Let's begin with an aspartate. It sits on a helix of our target, a DUF930 domain-containing protein from Hyphomicrobiales, and three arginines of our starting antibody Fv converge on it.

Here is the target: MEPNTRLEQICDFEAMKRIKQDTGKFADRAKSDITVRPQHKGHTLTVNGGAFRADGRWFELSFVCKGTPDHLHVTAFKYKIGKQIPQTKWSELGLWR

And here is the starting design: VH: QVQLVQSGAEVKKPGSSVKVSCKASGGTYGPYRISWVRQAPGQGLEWMGWIISNSGITNYAQKFQGRVIITADESSNTAYMELNSLKSEDTAVYYCAKTDTDGWDDDDDDSEYENEIWGQGTMVTVSS VL: DIVLTQTPLSLPVSLGDQASISCRSSQSLLRDDGNTYLHWYLQKPGQSPKLLIYKVSNRASGVPDRFSGSGSGTDFTLKISRVEAEDLGVYFCSQTVEGRIQTFGAGTKLELK

The predicted pose of the binder on its target:
């Protein structure tokens, strides 16, 4: 798997895990690229245009995530939950029920 | 500094509902959590639930699931707790408390805890 | 729900005494982030609760160093090295380990003999 794609996947998984730990909600999807492309710098991924789905609703998500050099493990992670994304915008953002 | 001001005391009949407000004054940065905790006379503290201010995400204590509705109006910096189907055992002081949610992955979690503030409490009396 | 059991429920003291309050949880309060989410609150008569200690041993802003917290796993202790009149009130332990669901111990009333 491409190293940057691997980092995006482990960071999205970390986001869903932290959301469950901090809110009790099962975030069953996370996307890092709905409005702003993820920014890779070395082993650090910055996401300012992400989203996650929980309970059939989508919410804005931003995070900074650092991985090990092999991009197999997350070593640092911080995030913010943003506003709920209105269903009227889901199609244009590539989001689904 | 941020202060939480709650709505005034209420007297309610069994079977009715109450809605208590909690207004945050002062500057706020990023999303924050408003928690609701009650205390019956002479008793301990009982957490009811919380809301994250800008997302509207809530979590409720199982005991209150289905009876409590916590909402927030970001434009007025006000959170609300509505408790339905009131009984005499719901007689209590209801507190709101605010914490920041922008603490990063526990690397800088001190601000969440060092900035915790509580409202003055709202007495709700349920009697026939 | 995680149950917190405090002992004693009432702790009579003289001013200047050392006081020790125990909190035991029904399960581990450690998250996989390495933090233990056990907190201590003081409620003085007629006042709202105030956070004293967070994550076992960290004093909240403005809390005197005569307050210390310790423990691990399921067993936790709050100590006051020299009780002052302003320390009187009810102490609660609390946890927020899963989903930021909060539970409280029943409280320990620190009162004069």
């Amino acid at each position: 798997m491409e190293p940057n794609t691997r980092l995006e996947q482990i960071c999205d998984f970390e986001a869903m895990k932290r959301i469950k730990q901090d809110t009790g909600k099962f975030a069953d999807r996370a996307k890092s690229d709905i409005t702003v492309r993820p920014q890779h710098k070395g082993h650090t991924l910055t996401v300012n245009g992400g989203a996650f789905r929980a309970d059939g609703r989508w919410f804005e998500l931003s995070f900074v995530c650092k991985g090990t050099p092999d991009h197999l493990h997350v070593t640092a992670f911080k995030y913010k939950i943003g506003k709920q994304i209105p269903q009227t915008k889901w199609s244009e953002l590539g989001l689904w029920r | 500094q941020v202060q939480l001001v709650q709505s005034g005391a209420e007297v309610k009949k069994p079977g009715s509902s109450v809605k208590v407000s909690c207004k945050a004054s002062g500057g706020t940065y990023g999303p924050y959590r408003i928690s609701w905790v009650r205390q019956a006379p002479g008793q301990g503290l009982e957490w009811m639930g919380w809301i994250i201010s800008n997302s509207g995400i809530t979590n409720y204590a199982q005991k209150f699931q289905g009876r409590v509705i916590i909402t927030a109006d970001e434009s007025s910096n006000t959170a609300y707790m509505e408790l339905n189907s009131l009984k005499s055992e719901d007689t209590a002081v209801y507190y709101c408390a605010k914490t920041d949610t922008d603490g990063w992955d526990d690397d800088d979690d001190d601000s969440e805890y060092e900035n915790e503030i509580w409202g003055q409490g709202t007495m709700v009396t349920v009697s026939s | 729900d995680i149950v917190l059991t405090q002992t004693p429920l009432s702790l009579p003291v003289s001013l200047g005494d050392q006081a020790s309050i125990s909190c035991r949880s029904s399960q581990s309060l450690l998250r996989d982030d390495g933090n233990t989410y056990l907190h201590w609150y003081l409620q003085k008569p007629g006042q709202s609760p105030k956070l004293l200690i967070y994550k076992v041993s960290n004093r909240a802003s403005g809390v005197p160093d005569r307050f210390s917290g310790s423990g691990s796993g399921t067993d936790f202790t709050l100590k006051i090295s020299r009780v002052e009149a302003e320390d009187l009130g009810v102490y609660f332990c609390s946890q927020t380990v899963e989903g930021r669901i909060q539970t409280f111990g029943a409280g320990t009333k620190l009162e004069l003999k």

Every structure and every verdict on binding here is computed, and none is measured. Binder residues carry H: or L: for the heavy or light chain, numbered sequentially along each, while target residues have no prefix.

That aspartate is D22. L:R31 and L:R100 form salt bridges with it, and H:R33 hydrogen-bonds to its backbone. Nearby, CDR-H2 covers T23, K25, F59 and I81, while the acidic CDR-H3 reaches R18 and K78. Each round mutates the best design so far, which we'll call the working design.

## Round 1: methionine in CDR-H2

We start with I to M at position H:57, which gives a poorer predicted binder. Isoleucine nestles among T23, K25, F59 and I81. Methionine keeps the first three but trades I81 for F52. A flexible, unbranched chain may fill this patch less snugly, so isoleucine stays.

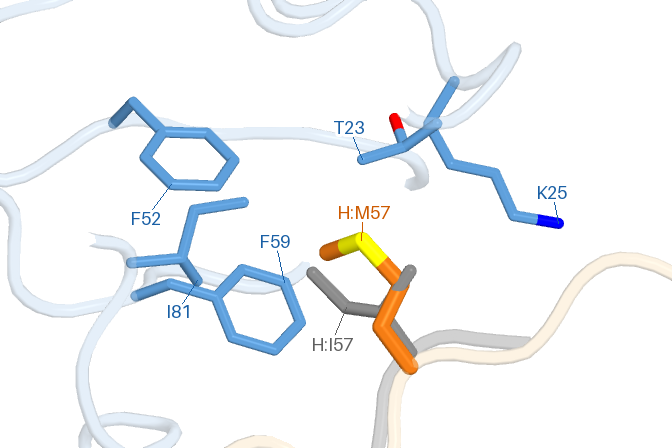
I to M at position H:57, with the old side chain gray, the new one orange, and target residues T23, K25, F52, F59 and I81 blue. Each close-up shows one of several predicted models, with close polar atoms joined by dashes; only those that persist from model to model count as bonds in the text.

## Round 2: valine in CDR-H2

With I to V at position H:57, the modelled interaction gets weaker. Valine is branched but shorter and no longer reaches I81. H:S55 also loses F59, although H:W104 picks up V64. Both replacements give up I81, suggesting that isoleucine's reach and shape matter together.

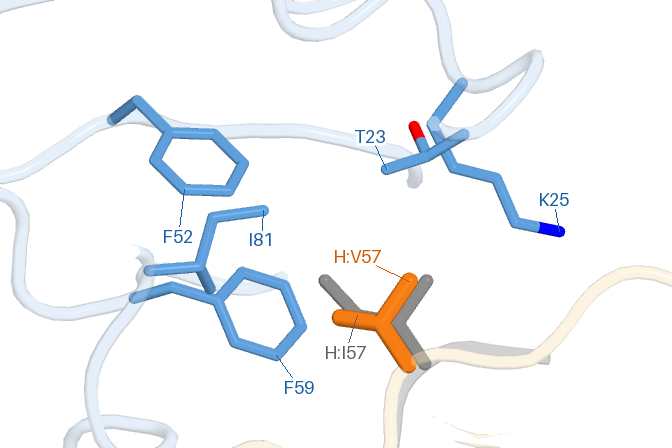
I to V at position H:57, among T23, K25, F52, F59 and I81.

## Round 3: CDR-H2 and CDR-L1

Next come S to R at H:55, N to Y at H:59, R to K at L:31 and D to E at L:32. Together they are predicted to be severely damaging. The original residues touch F59, T23, Q21, D22 and K17, but the variant cannot be placed reliably, so we cannot say which contacts fail.

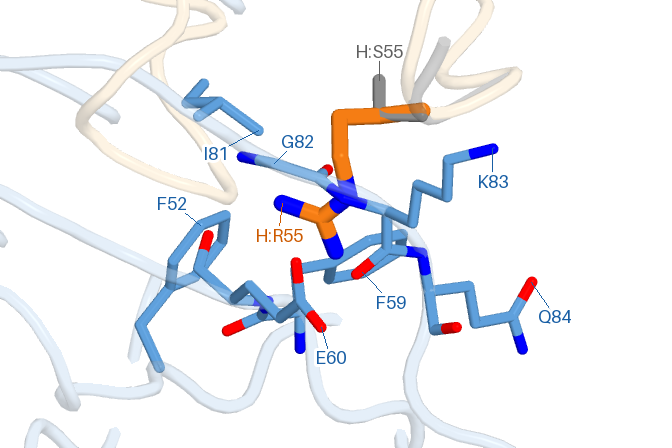
S to R at position H:55, laid onto the earlier pose near F59, I81 and K83.

## Round 4: an aromatic exchange

W to Y at position H:104 is predicted to be tolerated, with essentially no change. Tryptophan leans on K78, whereas tyrosine lies against Y79 and K80 and makes a backbone hydrogen bond with Y79. The trade seems even, and the working design keeps its tryptophan.

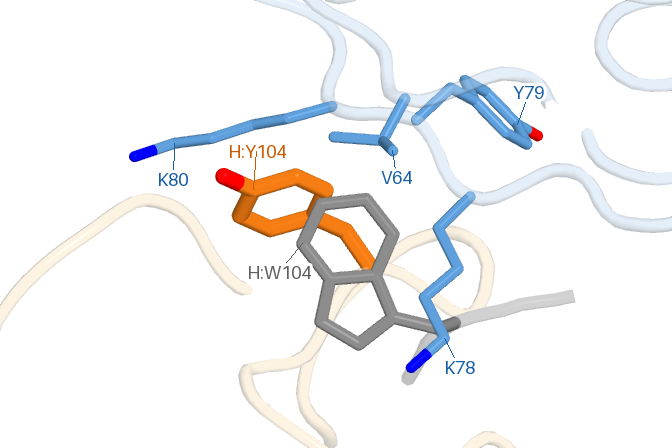
W to Y at position H:104, beside V64, K78, Y79 and K80.

## Round 5: facing the helix

Now take W to Y at H:50, R to S at L:31 and R to G at L:100. The result is a much poorer predicted binder. Tyrosine still meets T23, adding a hydrogen bond to its backbone, and serine bonds to Q21. But both salt bridges to D22 vanish, and L:D32 lets go of K17 and Q21. The lost charge pairing probably outweighs some new packing elsewhere.

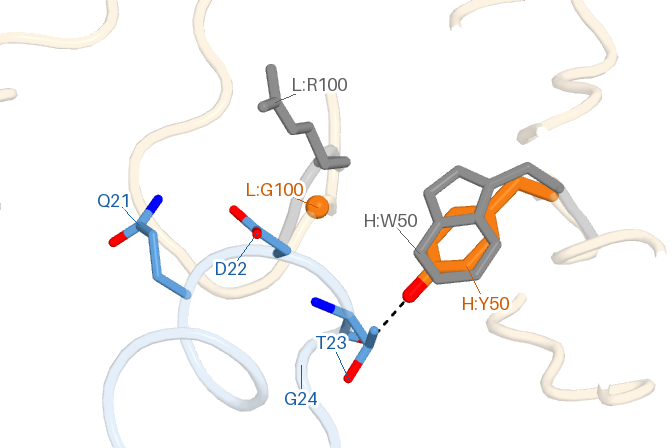
W to Y at H:50 and R to G at L:100, with Q21, D22, T23 and G24.

## Round 6: shifting charges

The combination of W to N at H:50, N to D at H:54, D to T at L:32 and E to R at L:98 is computed to be highly unfavorable. It removes the ring resting on T23 and the carboxylate paired with K17, while the other two positions only graze the target. No trustworthy pose emerges, so those removals are just suspects.

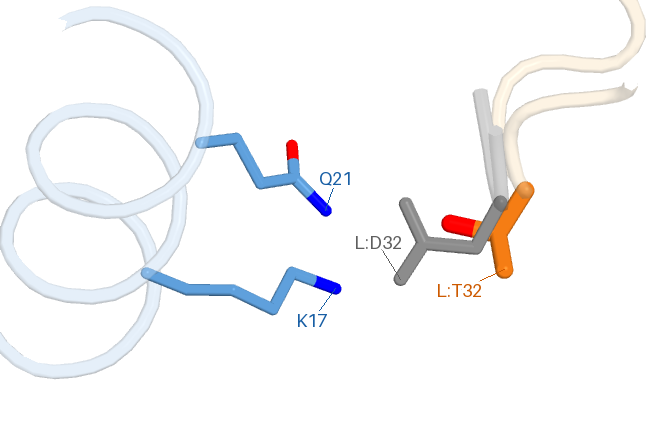
D to T at position L:32, laid onto the earlier pose beside K17 and Q21.

## Round 7: the base of CDR-H3

T to K at position H:99 makes a better predicted binder, and this becomes the working design. Neither residue holds a steady contact with the target. Elsewhere, H:W104 gains packing against F63, while L:R31 comes near the like-charged R18, hardly an obvious help. The benefit may be indirect, through the shape of this acidic loop.

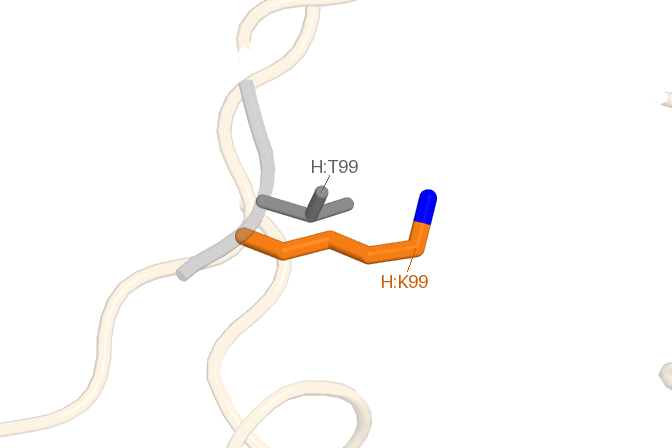
T to K at position H:99, with no target residue close enough to draw.

## Round 8: CDR-H1 and the middle of CDR-H3

Here we have I to L at H:34, G to E at H:103, W to Y at H:104 and D to G at H:105. The modelled interaction gets stronger, and all four are carried forward.

H:E103 lies along K78 and K80, where glycine offered almost nothing. The ring at H:104 leaves S62, F63, V64 and those lysines for D22, Y79 and I81, and its backbone pairs with Y79. Position H:105 scarcely meets the target in either design, but its neighbour H:D106 now forms a salt bridge with R18 and hydrogen bonds with the backbone of F77. H:34 stays off the interface, and H:I57 loses I81.

Glycine may let the loop settle along the target's strand, though we can't credit any single mutation.

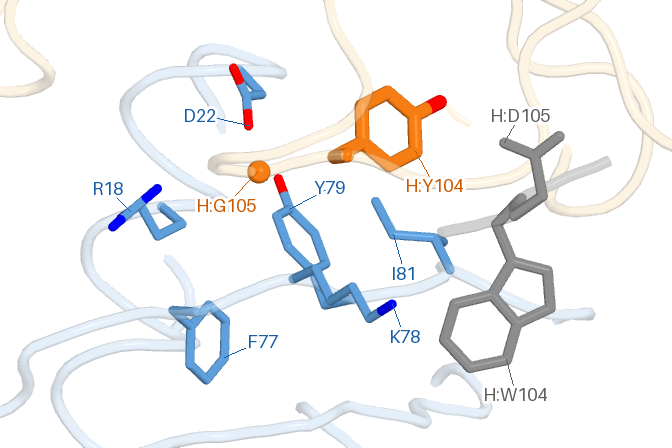
W to Y at H:104 and D to G at H:105, with the old binder laid onto the new pose near R18, D22, F77 and Y79.

## Round 9: farther along CDR-H3

E to L at position H:114 is predicted to be very damaging. Neither side chain steadily touches the target, yet the pose shifts. H:D102 and H:E103 lose K80, and H:N59 loses T23, although L:R100 gains contacts on the helix. Perhaps the glutamate supports the loop from behind.

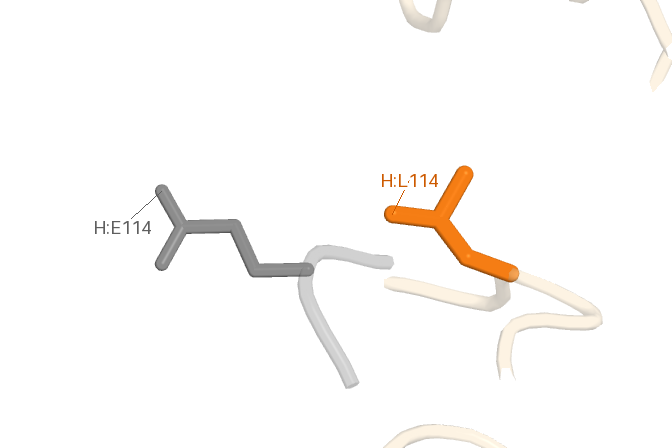
E to L at position H:114, with the old binder laid onto the new pose and no target residue in range.

## Round 10: two glycines and CDR-H2

Consider N to Q at H:54, T to V at H:58, G to V at H:105 and G to D at L:99. The modelled interaction gets far weaker. The aspartate keeps the backbone bond to Q21 and adds packing on T23 and G24. However, hydrogen bonds disappear between H:54 and I81, H:58 and K25, H:N59 and T23, and H:Y104 and Y79. Valine at H:105 may distort the loop, but the losses are too widespread to assign.

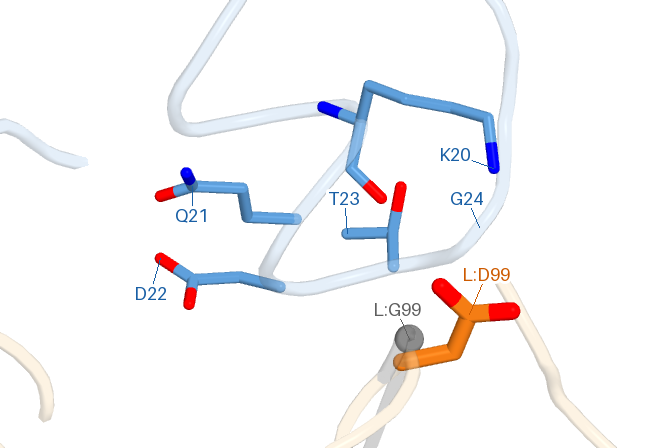
G to D at position L:99, alongside target residues K20 through G24.

## Round 11: rings and carboxylates

W to S at H:50, D to E at H:102, Y to F at H:104 and D to S at L:32 yield a far poorer predicted binder. The CDR-H3 mutations preserve the K80 salt bridge and the Y79 backbone bond. The serines, though, give up the packing on T23 and the bonds to K17 and Q21, and L:R100 loses its salt bridge to D22. That points to the helix side as the likelier trouble.

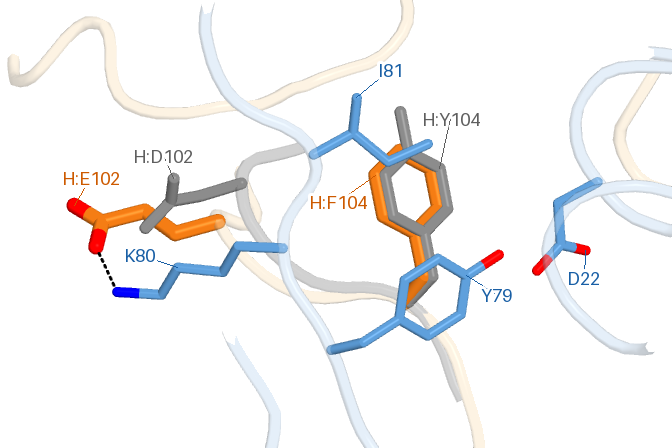
Y to F at H:104 and D to E at H:102, with D22, Y79, K80 and I81.

## Round 12: heavy-chain arginines

S to R at H:55, D to E at H:102 and G to R at H:105 are computed to be strongly unfavorable together. In the working design, the serine touches F59 and the aspartate pairs with K80. The variant has no dependable pose, so we can only suspect that bulky cations suit this lysine-rich surface badly.

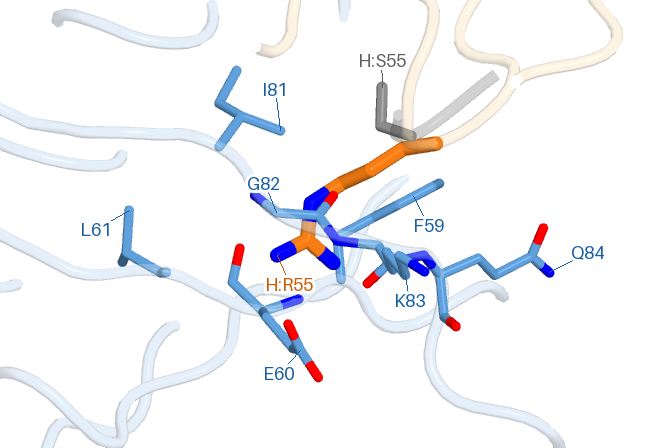
S to R at position H:55, overlaid on the earlier pose near F59, I81 and K83.

## Round 13: two leucines and a proline

I to L at H:52, R to P at L:31 and A to L at L:60 are predicted to be advantageous, and all three join the working design. Proline abandons the arginine's contacts with Q21 and D22. L:D32 also loses K17, H:N59 its bond to T23, and H:Y104 its touch on I81. In return, L:E98 packs against K20 and forms a salt bridge with it.

H:52 only brushes T23 and I81 either way, and L:60 stays clear. The K20 pairing may compensate, but the contacts don't fully explain the gain.

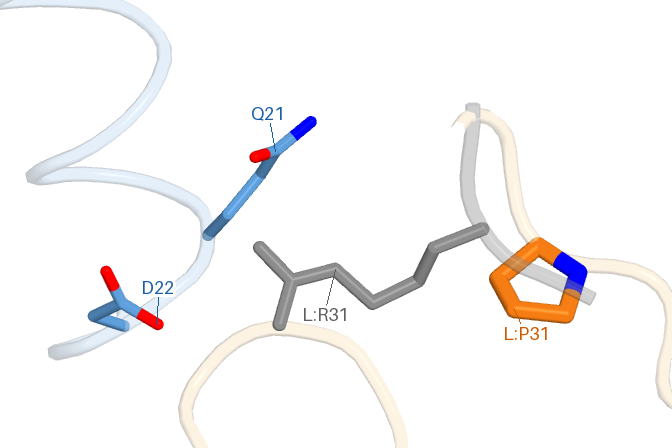
R to P at position L:31, near Q21 and D22.

## Round 14: CDR-H1 and both CDR3 loops

With P to G at H:31, Y to W at H:104, D to S at H:106 and R to Y at L:100, we get a poorer predicted binder. Tryptophan reproduces tyrosine's contacts, and H:31 has no steady ones. Serine, however, loses the bonds to R18 and F77, and L:Y100 cannot form the salt bridge to D22. These two are the more plausible causes.

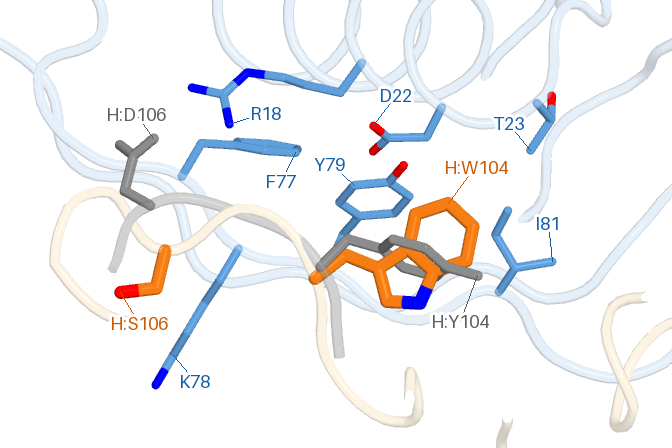
Y to W at H:104 and D to S at H:106, with R18, D22, F77 and Y79.

## Round 15: around the helix end

N to R at H:59, V to I at L:97 and G to S at L:99 make the modelled interaction much weaker. Arginine gains a hydrogen bond to the backbone of T23, and serine one to that of G24. Meanwhile H:R33 loses D22, H:N54 its bond to I81, and H:E103 its packing on K78. The new bonds seem to come at the expense of the wider fit.

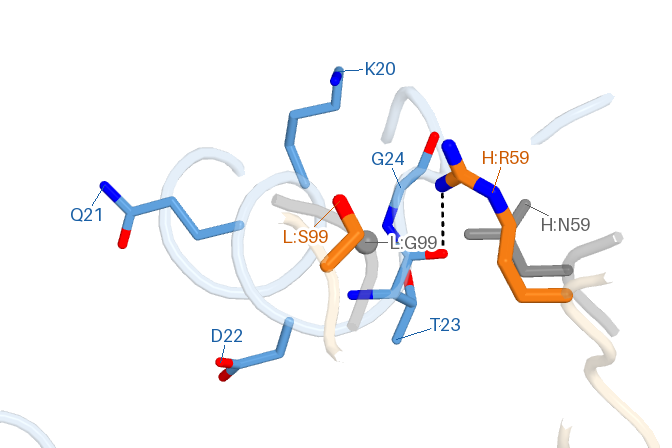
G to S at L:99 and N to R at H:59, beside K20 through G24.

## Round 16: polar substitutions

S to D at H:55, V to Q at L:97 and G to S at L:99 are predicted to be highly damaging. Beforehand, H:S55 rests on F59, L:V97 skims Q21, and L:G99 bonds to the Q21 backbone. Afterwards the pose is too uncertain for contacts to explain anything.

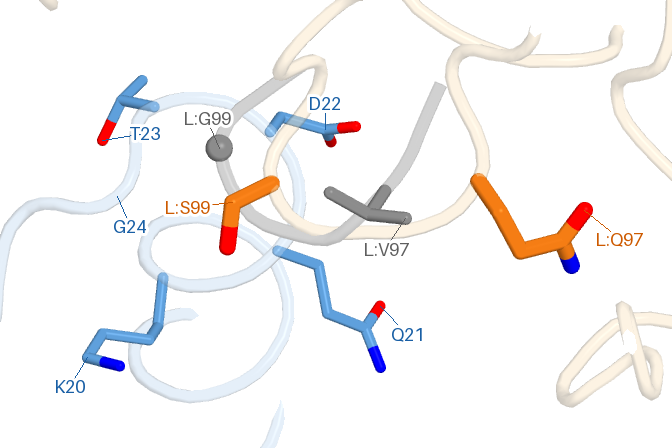
G to S at L:99 and V to Q at L:97, laid onto the earlier pose by K20 through G24.

## Round 17: backbone flexibility

Now we try S to G at H:55, G to P at H:105 and G to A at L:99, a set computed to be very unfavorable. Alanine keeps the Q21 bond and reaches T23, but H:G55 hardly meets F59. Near the proline, H:D102 loses its K80 salt bridge, H:E103 loses K78 and H:Y104 loses D22. A stiffened CDR-H3 could account for that.

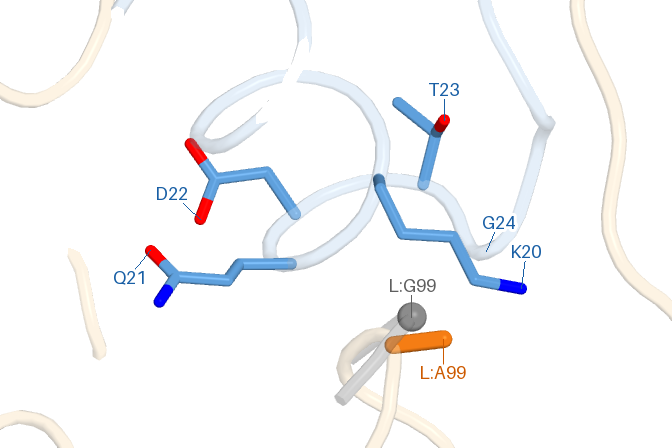
G to A at position L:99, next to K20 through G24.

## Round 18: one methyl group

G to A at position H:105 gives a poorer predicted binder. Alanine actually touches more than glycine does, packing against Y79 and bonding to its backbone. Yet the same three CDR-H3 contacts go as with proline, and H:Y104 turns toward S62 and K78. This lone mutation suggests that glycine matters for how it positions its neighbours.

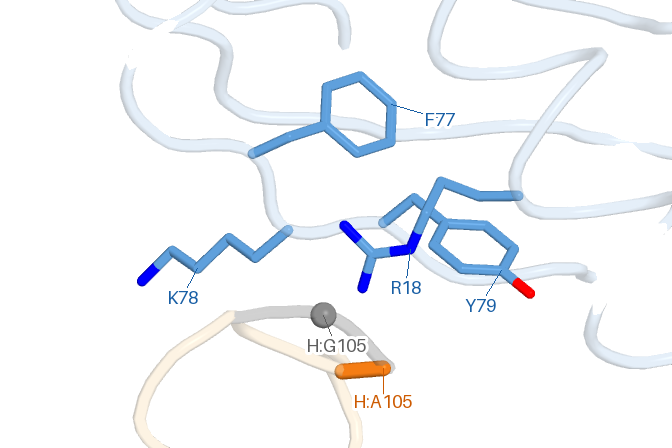
G to A at position H:105, with R18, F77, K78 and Y79.

## What this target wants

The best design overall comes from round 13, and it is a far better predicted binder than the start. It carries H:L34, H:L52, H:K99, H:E103, H:Y104, H:G105, L:P31 and L:L60.

Here is its sequence: VH: QVQLVQSGAEVKKPGSSVKVSCKASGGTYGPYRLSWVRQAPGQGLEWMGWILSNSGITNYAQKFQGRVIITADESSNTAYMELNSLKSEDTAVYYCAKKDTDEYGDDDDDSEYENEIWGQGTMVTVSS VL: DIVLTQTPLSLPVSLGDQASISCRSSQSLLPDDGNTYLHWYLQKPGQSPKLLIYKVSNRLSGVPDRFSGSGSGTDFTLKISRVEAEDLGVYFCSQTVEGRIQTFGAGTKLELK

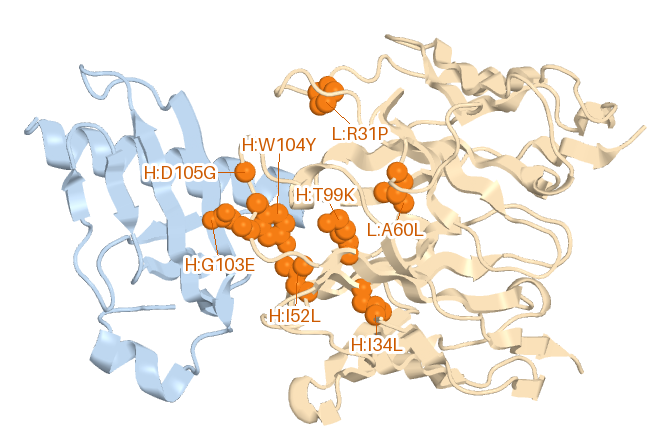
The whole final complex, with the target pale blue, the binder pale orange, and side chains that differ from the start as orange spheres.

Along the strand from F77 to K80, the predictions favor an acidic loop that pairs backbone to backbone. H:D102 meets K80, H:E103 lies on both lysines, and H:D106 links F77 with R18. They favor an aromatic residue at H:104, where several rings keep the Y79 bond, and glycine at H:105.

At the helix, they favor arginines at H:33 and L:100 for D22, glutamate at L:98 for K20, and tryptophan at H:50 over T23. Around F59, the preference is for isoleucine at H:57 and a small serine at H:55, with H:N54 bonding to I81, H:T58 to K25, and H:E74 pairing with K83.

Finally, the predictions argue against shrinking H:W50, removing the charge at L:100, or adding a side chain at L:99, though that evidence comes from combined mutations. Single mutations argue for keeping H:G105, H:K99 and H:E114, which barely meet the target, if at all, and may instead shape the loop that does.